# Shaping a nanobody interface against MntR

The target was MntR, a bacterial transcriptional regulator.

Target sequence: MHKRVDLTESLEDYLETILMLEEANHVARSRDIAANMGIQRGSVTSMLKNLAEKELINYEPYGYITLTPEGKNIAREITKRHALLKDFFTRVVQIDSEKADVMACKMEHSVDRDSLEKLTRFIEFIDKCPRTGKEWIDSFKNFCIAGEKDWSGCFACIKECENRHMEKRSDSA

Starting nanobody: QLQLVESGGGLVQAGGSMRLSCAASRNIILFVMGWHRQAPGKQRELVAKIFRTATNYADSVKGRFTISRDNTKNTVYLQMNSLKVEDTAVYYCAAKDAYTDEEYWGQGTQVTVSS

Predicted complex (target, then binder):
Amino acid sequence: MHKRVDLTESLEDYLETILMLEEANHVARSRDIAANMGIQRGSVTSMLKNLAEKELINYEPYGYITLTPEGKNIAREITKRHALLKDFFTRVVQIDSEKADVMACKMEHSVDRDSLEKLTRFIEFIDKCPRTGKEWIDSFKNFCIAGEKDWSGCFACIKECENRHMEKRSDSA
Amino acid sequence: QLQLVESGGGLVQAGGSMRLSCAASRNIILFVMGWHRQAPGKQRELVAKIFRTATNYADSVKGRFTISRDNTKNTVYLQMNSLKVEDTAVYYCAAKDAYTDEEYWGQGTQVTVSS
Repeated sequence: MHKRVDLTESLEDYLETILMLEEANHVARSRDIAANMGIQRGSVTSMLKNLAEKELINYEPYGYITLTPEGKNIAREITKRHALLKDFFTRVVQIDSEKADVMACKMEHSVDRDSLEKLTRFIEFIDKCPRTGKEWIDSFKNFCIAGEKDWSGCFACIKECENRHMEKRSDSA
Repeated sequence: QLQLVESGGGLVQAGGSMRLSCAASRNIILFVMGWHRQAPGKQRELVAKIFRTATNYADSVKGRFTISRDNTKNTVYLQMNSLKVEDTAVYYCAAKDAYTDEEYWGQGTQVTVSS
């Protein structure tokens, strides 16, 4: 068993939970981990030993659990991937927040890291590109609701965007 | 980069209830959100914080105050029940980026509890 990218989904869920508890409570405790994950405390102990052997947590019997620097980096990455997928499902795809959370949790374990990174860049590109941004996302939202779209408004929007872009370049000179 | 705007403060009678709101300028799902307060002549102290579903409260407010968040509205709430005169303070919304540890603060809202 090794620590780089070959963690099981279960171990990743533990790291994410430990990060959440550490950030909120300064430390994590086995009982809080078990309660948060809906499992028996005995089951938590074996998984914590596994994470400690991988040098991802500091584990003291009877005591507190904290993330090592490497464990924290992995936990932050997992948390970021979950948040990104949830944001994509809720904001772009328009899925209910609770359902999006469940799907994000399942999908983050099934999608390879490179593909998820490209999805991240795609969302960022849409948000920041002068030709797209929030107006484009809102238009897609309306398309999903209506089932079709009057594209004549898009041509007017393109023309208006072109005019603003030309004015900005003029002002910057 | 993250702006926090508190609202909901004011004057309330002891034993009463009040809800504070903190609107953030962008998505807060990756932030540890919290409420702090500073009474006149005292140091700022943590009241409550929330990250995802995990919460933590100061002993002095436990059982009386509830922190919650609505990520779709980028808003954090502090429900304050059974208010006491010693709860009088300026209440600040705070956010810490869980990824970078950068901290952001609102300008505060006054809560005054009269006897």

None of these binders was made or tested, so every structure and binding effect is a prediction. Residues are numbered sequentially along each chain, not by an antibody scheme.

The starting design sat on a mostly helical surface. Its CDR1 lay against target Thr79, Lys80, Ala83 and Lys86, while CDR2 covered target Met20 and formed a salt bridge from binder Arg52 to target Glu16. In CDR3, binder Lys96 and Asp101 paired with target Glu23 and Arg76, respectively. Each candidate was built from and compared with the reference, the best design up to that point.

## 1. Phe51Asn

Binder Phe51, in CDR2, rested against target Met20 and Glu23. Changing it to asparagine was predicted to impair binding. No reliable pose emerged, but a small polar side chain probably could not replace the ring's contact with the methionine.

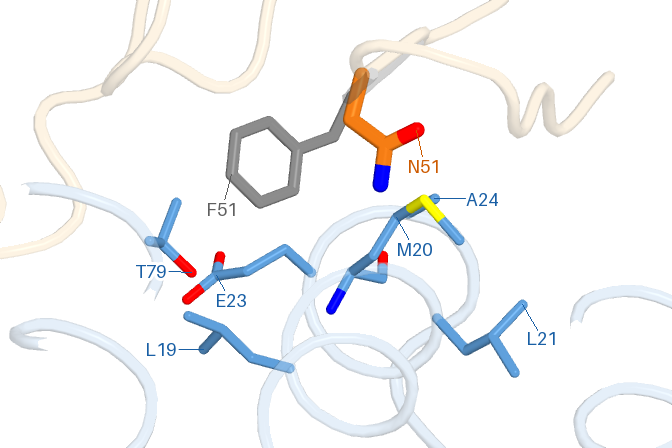
Phe51Asn overlaid on the reference pose near target Met20 and Glu23, with the old side chain gray, the new one orange and target residues blue. The close-ups each come from a single predicted structure, whose polar contacts are dashed; the text counts only contacts that most of the models share.

## 2. Thr53Leu

Binder Thr53, also in CDR2, only grazed target Met20 and Asn36. Leucine here was predicted to impair binding. The complex could not be modelled with confidence, and the threonine's marginal contacts did not explain the loss.

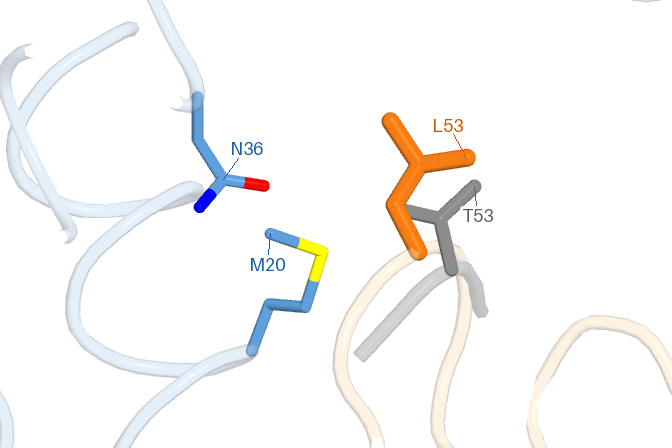
Thr53Leu beside target Met20 and Asn36.

## 3. Ala98Gly

In CDR3, the backbone of binder Ala98 formed a hydrogen bond with target Arg76. Removing its methyl group was predicted to impair binding, and the pose became uncertain. Glycine can make the same bond, so added loop flexibility may have been the cost.

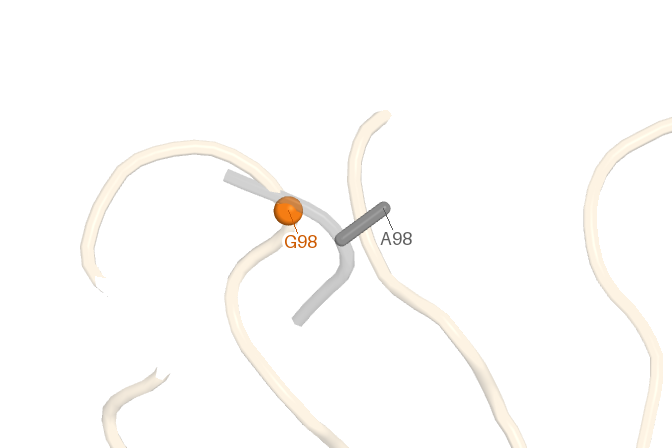
Ala98Gly, with no target residue close enough to be drawn.

## 4. Lys49Ala

Binder Lys49, in CDR2, donated a hydrogen bond to the backbone of target Glu23 and leaned on Ala24. Shortening it to alanine was predicted to impair binding. There was no dependable structure, though a methyl group could not have supplied that bond.

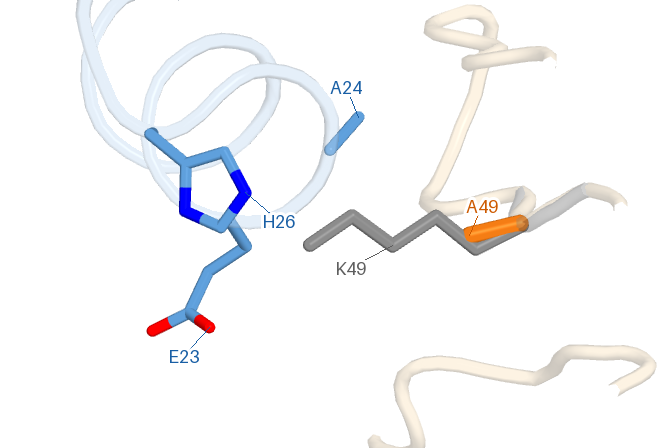
Lys49Ala overlaid on the reference pose near target Glu23, Ala24 and His26.

## 5. Ala54Val and Ala98Val

Binder Ala54, in CDR2, touched target Met20, and binder Ala98 held target Arg76 through its backbone. With valine at both positions, predicted binding was essentially unchanged, and the pair was not kept.

Val54 reached target Met20, Leu21 and Ala24, and Val98 retained the backbone bond. Binder Asn56 gained a hydrogen bond to the backbone of target Ala24, while binder Arg52 lost its packing against target Glu16. These effects may have cancelled.

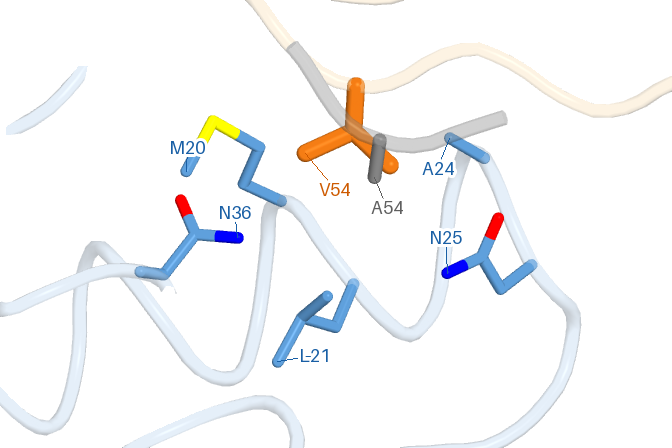
Ala54Val among target Met20, Leu21 and Ala24.

## 6. Thr53Ile

Isoleucine replaced binder Thr53 at the fringe of target Met20 and Asn36. This was predicted to impair binding and left the nanobody's placement unclear. Together with the leucine result, it suggested that the site preferred a small or polar side chain.

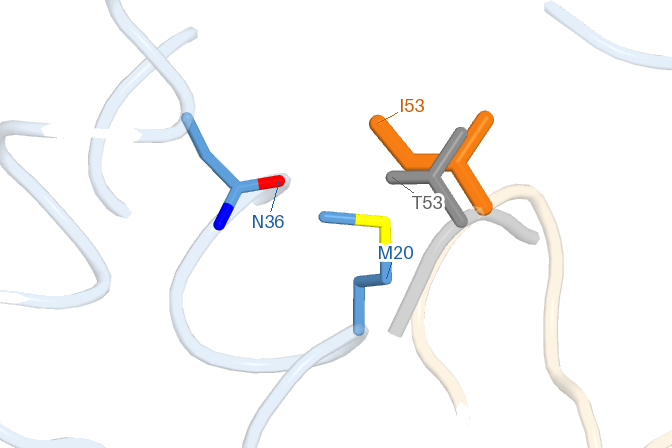
Thr53Ile beside target Met20 and Asn36.

## 7. Val32Asn and Ala98Trp

Binder Val32, in CDR1, lay against target Glu23, while binder Ala98 made its backbone bond to target Arg76. Changing both was predicted to impair binding. Without a trustworthy pose, lost nonpolar contact at position 32 could not be separated from crowding at 98.

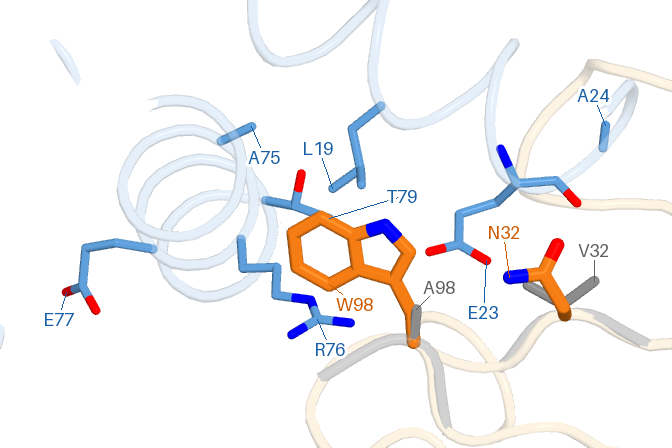
Val32Asn and Ala98Trp overlaid on the reference pose near target Leu19, Glu23 and Arg76.

## 8. Phe51Ile and Ala98Trp

This candidate exchanged the binder ring covering target Met20 and Glu23 for isoleucine, and placed tryptophan beside target Arg76. The combination was predicted to impair binding and yielded no convincing arrangement. Either the missing ring or the added bulk could have been responsible.

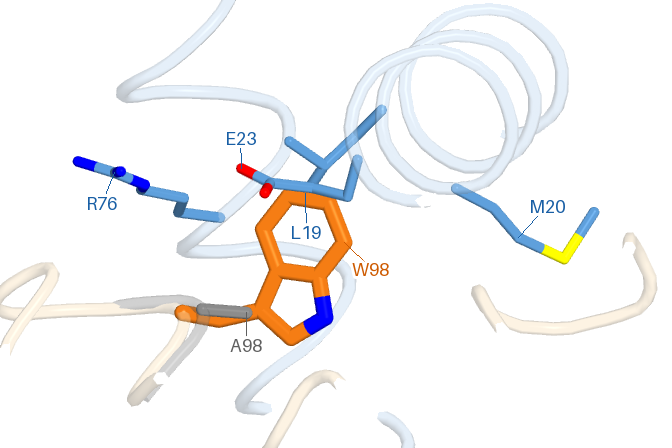
Ala98Trp overlaid on the reference pose near target Leu19, Met20, Glu23 and Arg76.

## 9. Thr55Ala and Asp101Ala

Binder Thr55, in CDR2, brushed target Ala24 and Asn25. Binder Asp101 paired with target Arg76 but also sat near the like-charged Glu23. Alanine at both positions was predicted to impair binding. The geometry was unresolved; losing the salt bridge may have outweighed any relief from repulsion, although Thr55Ala could also have contributed.

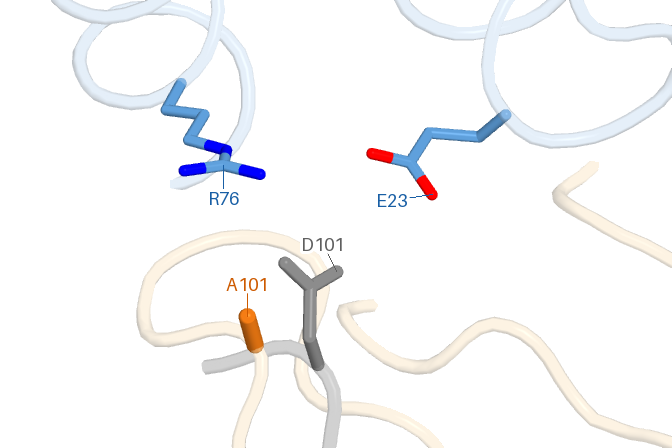
Asp101Ala near target Glu23 and Arg76.

## 10. Ile29Gly and Tyr99Glu

Binder Ile29, in CDR1, contacted target Ala83 and Lys86. Binder Tyr99, in CDR3, lay along target Arg76 and Lys80, its backbone hydrogen-bonded to the arginine. Together the changes were predicted to improve binding greatly, and this candidate replaced the starting design as the reference.

Gly29 scarcely reached target Ala83, Glu99 kept only the backbone bond, and binder Asn56 gained a hydrogen bond to the backbone of target Ala24. The contacts did not readily explain so large a gain. Shedding bulk may have let the loops settle, but neither change could be credited alone.

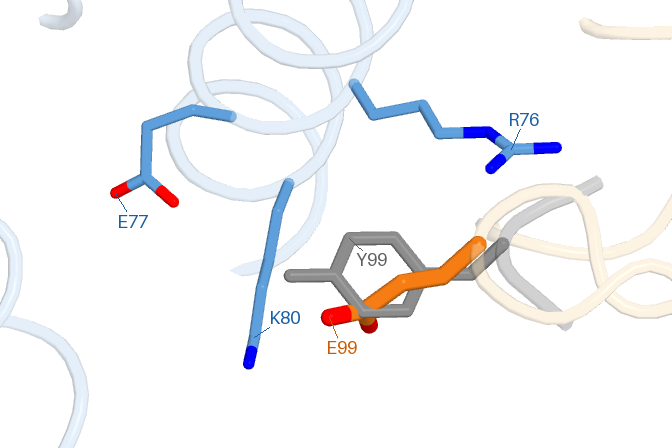
Tyr99Glu near target Arg76, Glu77 and Lys80.

## 11. Lys49Asp

Aspartate reversed the charge of binder Lys49, which had bonded to the backbone of target Glu23. The change was predicted to impair binding severely, and no credible pose was found. A short carboxylate could not donate that bond and was probably repelled by the glutamate.

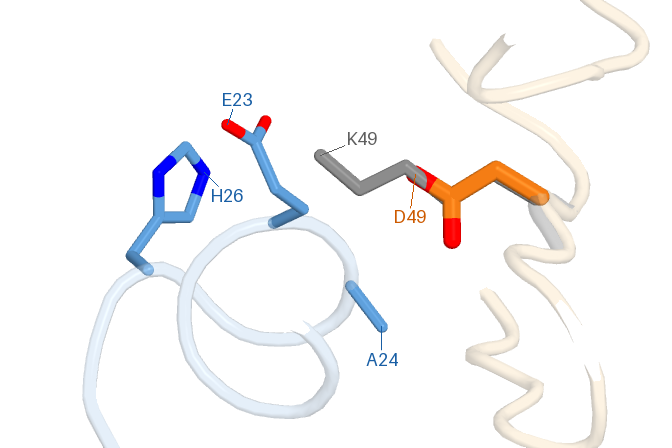
Lys49Asp overlaid on the reference pose near target Glu23, Ala24 and His26.

## 12. Glu99Arg

Binder Glu99 held target Arg76 through its backbone. Arginine in its place was predicted to impair binding sharply. The binding mode was uncertain, but repulsion from target Arg76 and Lys80 was a plausible cause.

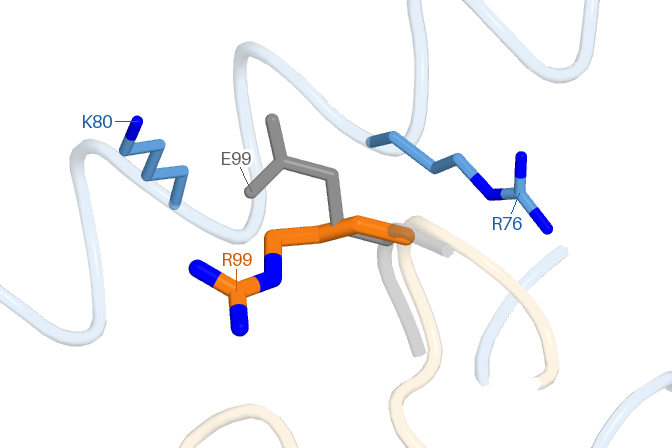
Glu99Arg overlaid on the reference pose near target Arg76 and Lys80.

## 13. Phe51Trp

Tryptophan enlarged the ring of binder Phe51 over target Met20 and Glu23. This was predicted to impair binding greatly, with no well-defined complex. Since asparagine had also fared poorly, the site seemed to need phenylalanine's size and shape.

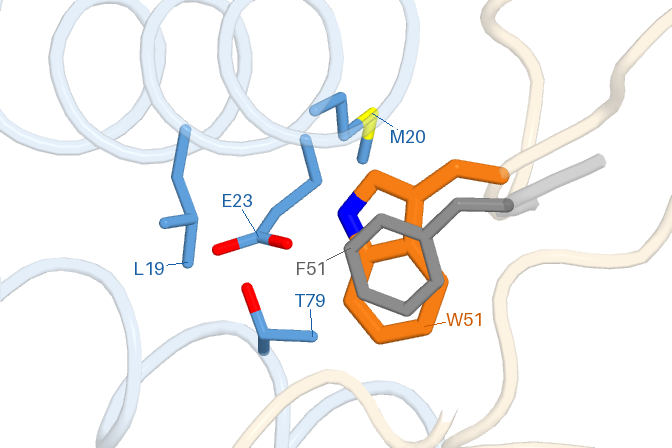
Phe51Trp among target Leu19, Met20, Glu23 and Thr79.

## 14. Lys49Met

Binder Lys49, which engaged target Glu23 and Ala24, became methionine, similarly long but uncharged. The swap was predicted to impair binding by a wide margin. Met49 only skimmed those residues and made no hydrogen bond. Alongside alanine and aspartate, this pointed to lysine's charged amino group as the important feature.

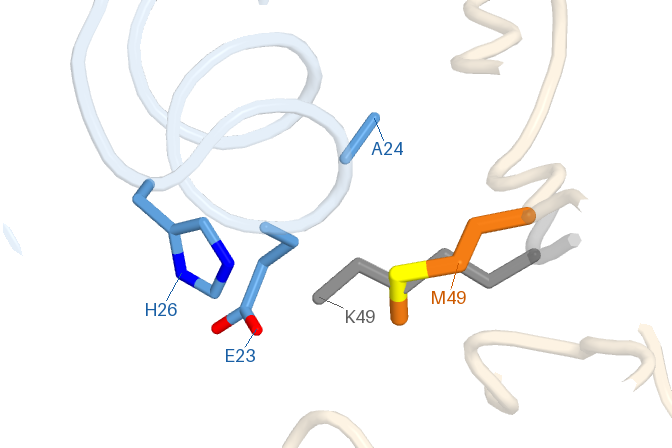
Lys49Met near target Glu23, Ala24 and His26.

## 15. Lys96Thr and Asp101Gln

Binder Lys96 and Asp101 formed salt bridges with target Glu23 and Arg76, respectively. Neutralizing both was predicted to impair binding heavily.

Thr96 had no lasting target contact, and Gln101 hardly reached target Glu23. The hydrogen bonds from binder Lys49 and Glu99 also disappeared. Binder Thr53 gained a hydrogen bond to target Asn36, and binder Ala54 met target Leu21, but these did not compensate. One or both bridges probably held the neighboring contacts in register.

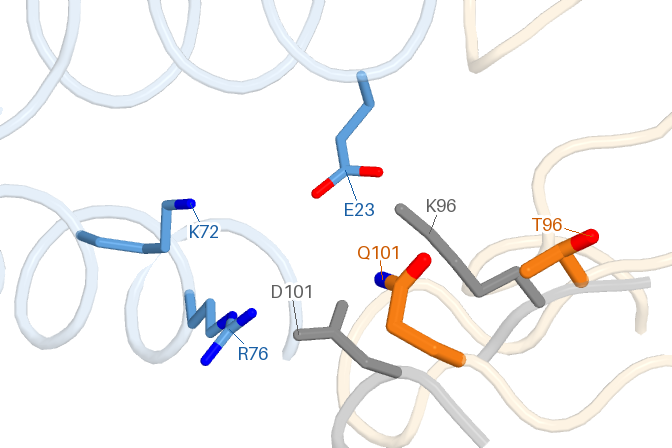
Lys96Thr and Asp101Gln near target Glu23, Lys72 and Arg76.

## 16. Ala98Val

Binder Ala98 contacted target Arg76 through its backbone. Valine, introduced alone, was predicted to improve binding and was carried into the reference.

Val98 kept that bond and also pressed against target Glu23. Binder Phe51 now reached target Thr79, and binder Arg52 formed a hydrogen bond with target His82. A modest branched side chain apparently filled spare room. In candidate 5, Ala54Val or the different residues at binder positions 29 and 99 may have masked this benefit.

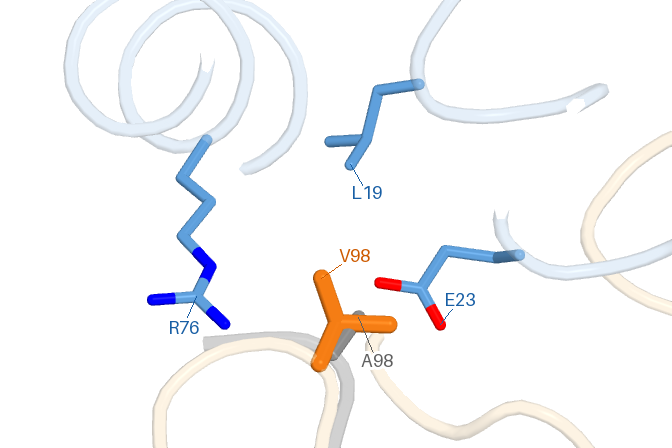
Ala98Val among target Leu19, Glu23 and Arg76.

## 17. Glu99Leu

Binder Glu99 bonded to target Arg76 through its backbone, without forming a salt bridge. Leucine was predicted to improve binding, and this candidate became the reference.

Leu99 preserved the bond and nestled against target Arg76 and Lys80. Both have long hydrocarbon stems beneath their charged tips, and covering these probably paid more than placing an opposite charge nearby.

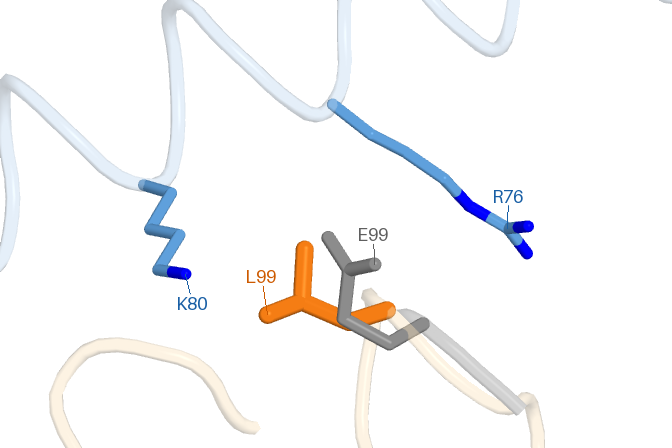
Glu99Leu beside target Arg76 and Lys80.

## The resulting design

Candidate 17 was the best overall, with far better predicted binding than the start. It carried Ile29Gly, Ala98Val and Tyr99Leu, and its confidently modelled interface also included a hydrogen bond from binder Asn27 to target Asp87.

Final sequence: QLQLVESGGGLVQAGGSMRLSCAASRNIGLFVMGWHRQAPGKQRELVAKIFRTATNYADSVKGRFTISRDNTKNTVYLQMNSLKVEDTAVYYCAAKDVLTDEEYWGQGTQVTVSS

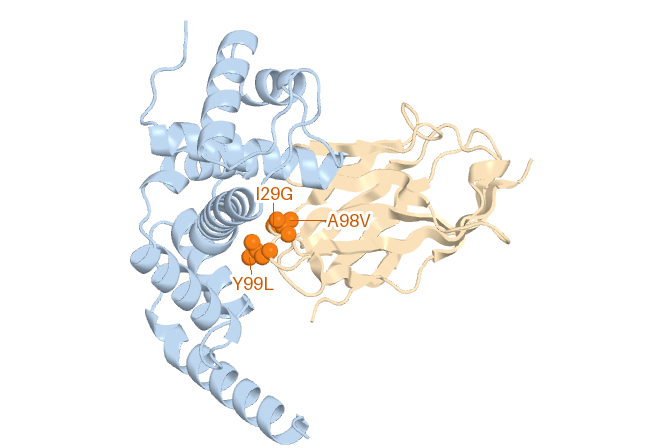
The whole final complex, with the target pale blue, the binder pale orange and side chains that differ from the start as orange spheres.

## What MntR wants from a binder

The predictions favored an interface centered on target Met20, Glu23 and Arg76. Target Glu23 was best served by two binder lysines, Lys49 for its backbone and Lys96 for its charge, while binder Asp101 paired with target Arg76. The evidence for both salt bridges came from paired changes.

Nonpolar contacts needed the proper size. On the binder, the models preferred phenylalanine at 51, valine at 98 and leucine at 99, with the latter two also holding target Arg76 through their backbones. Glycine was accommodated at binder position 29, though its own effect was never isolated.

The predictions argued against replacing binder Lys49, shrinking or enlarging Phe51, putting larger hydrophobic residues at 53, or neutralizing Lys96 and Asp101 together. They also disfavored glycine and possibly tryptophan at 98, and arginine at 99, where the binder faced the positive charges of target Arg76 and Lys80.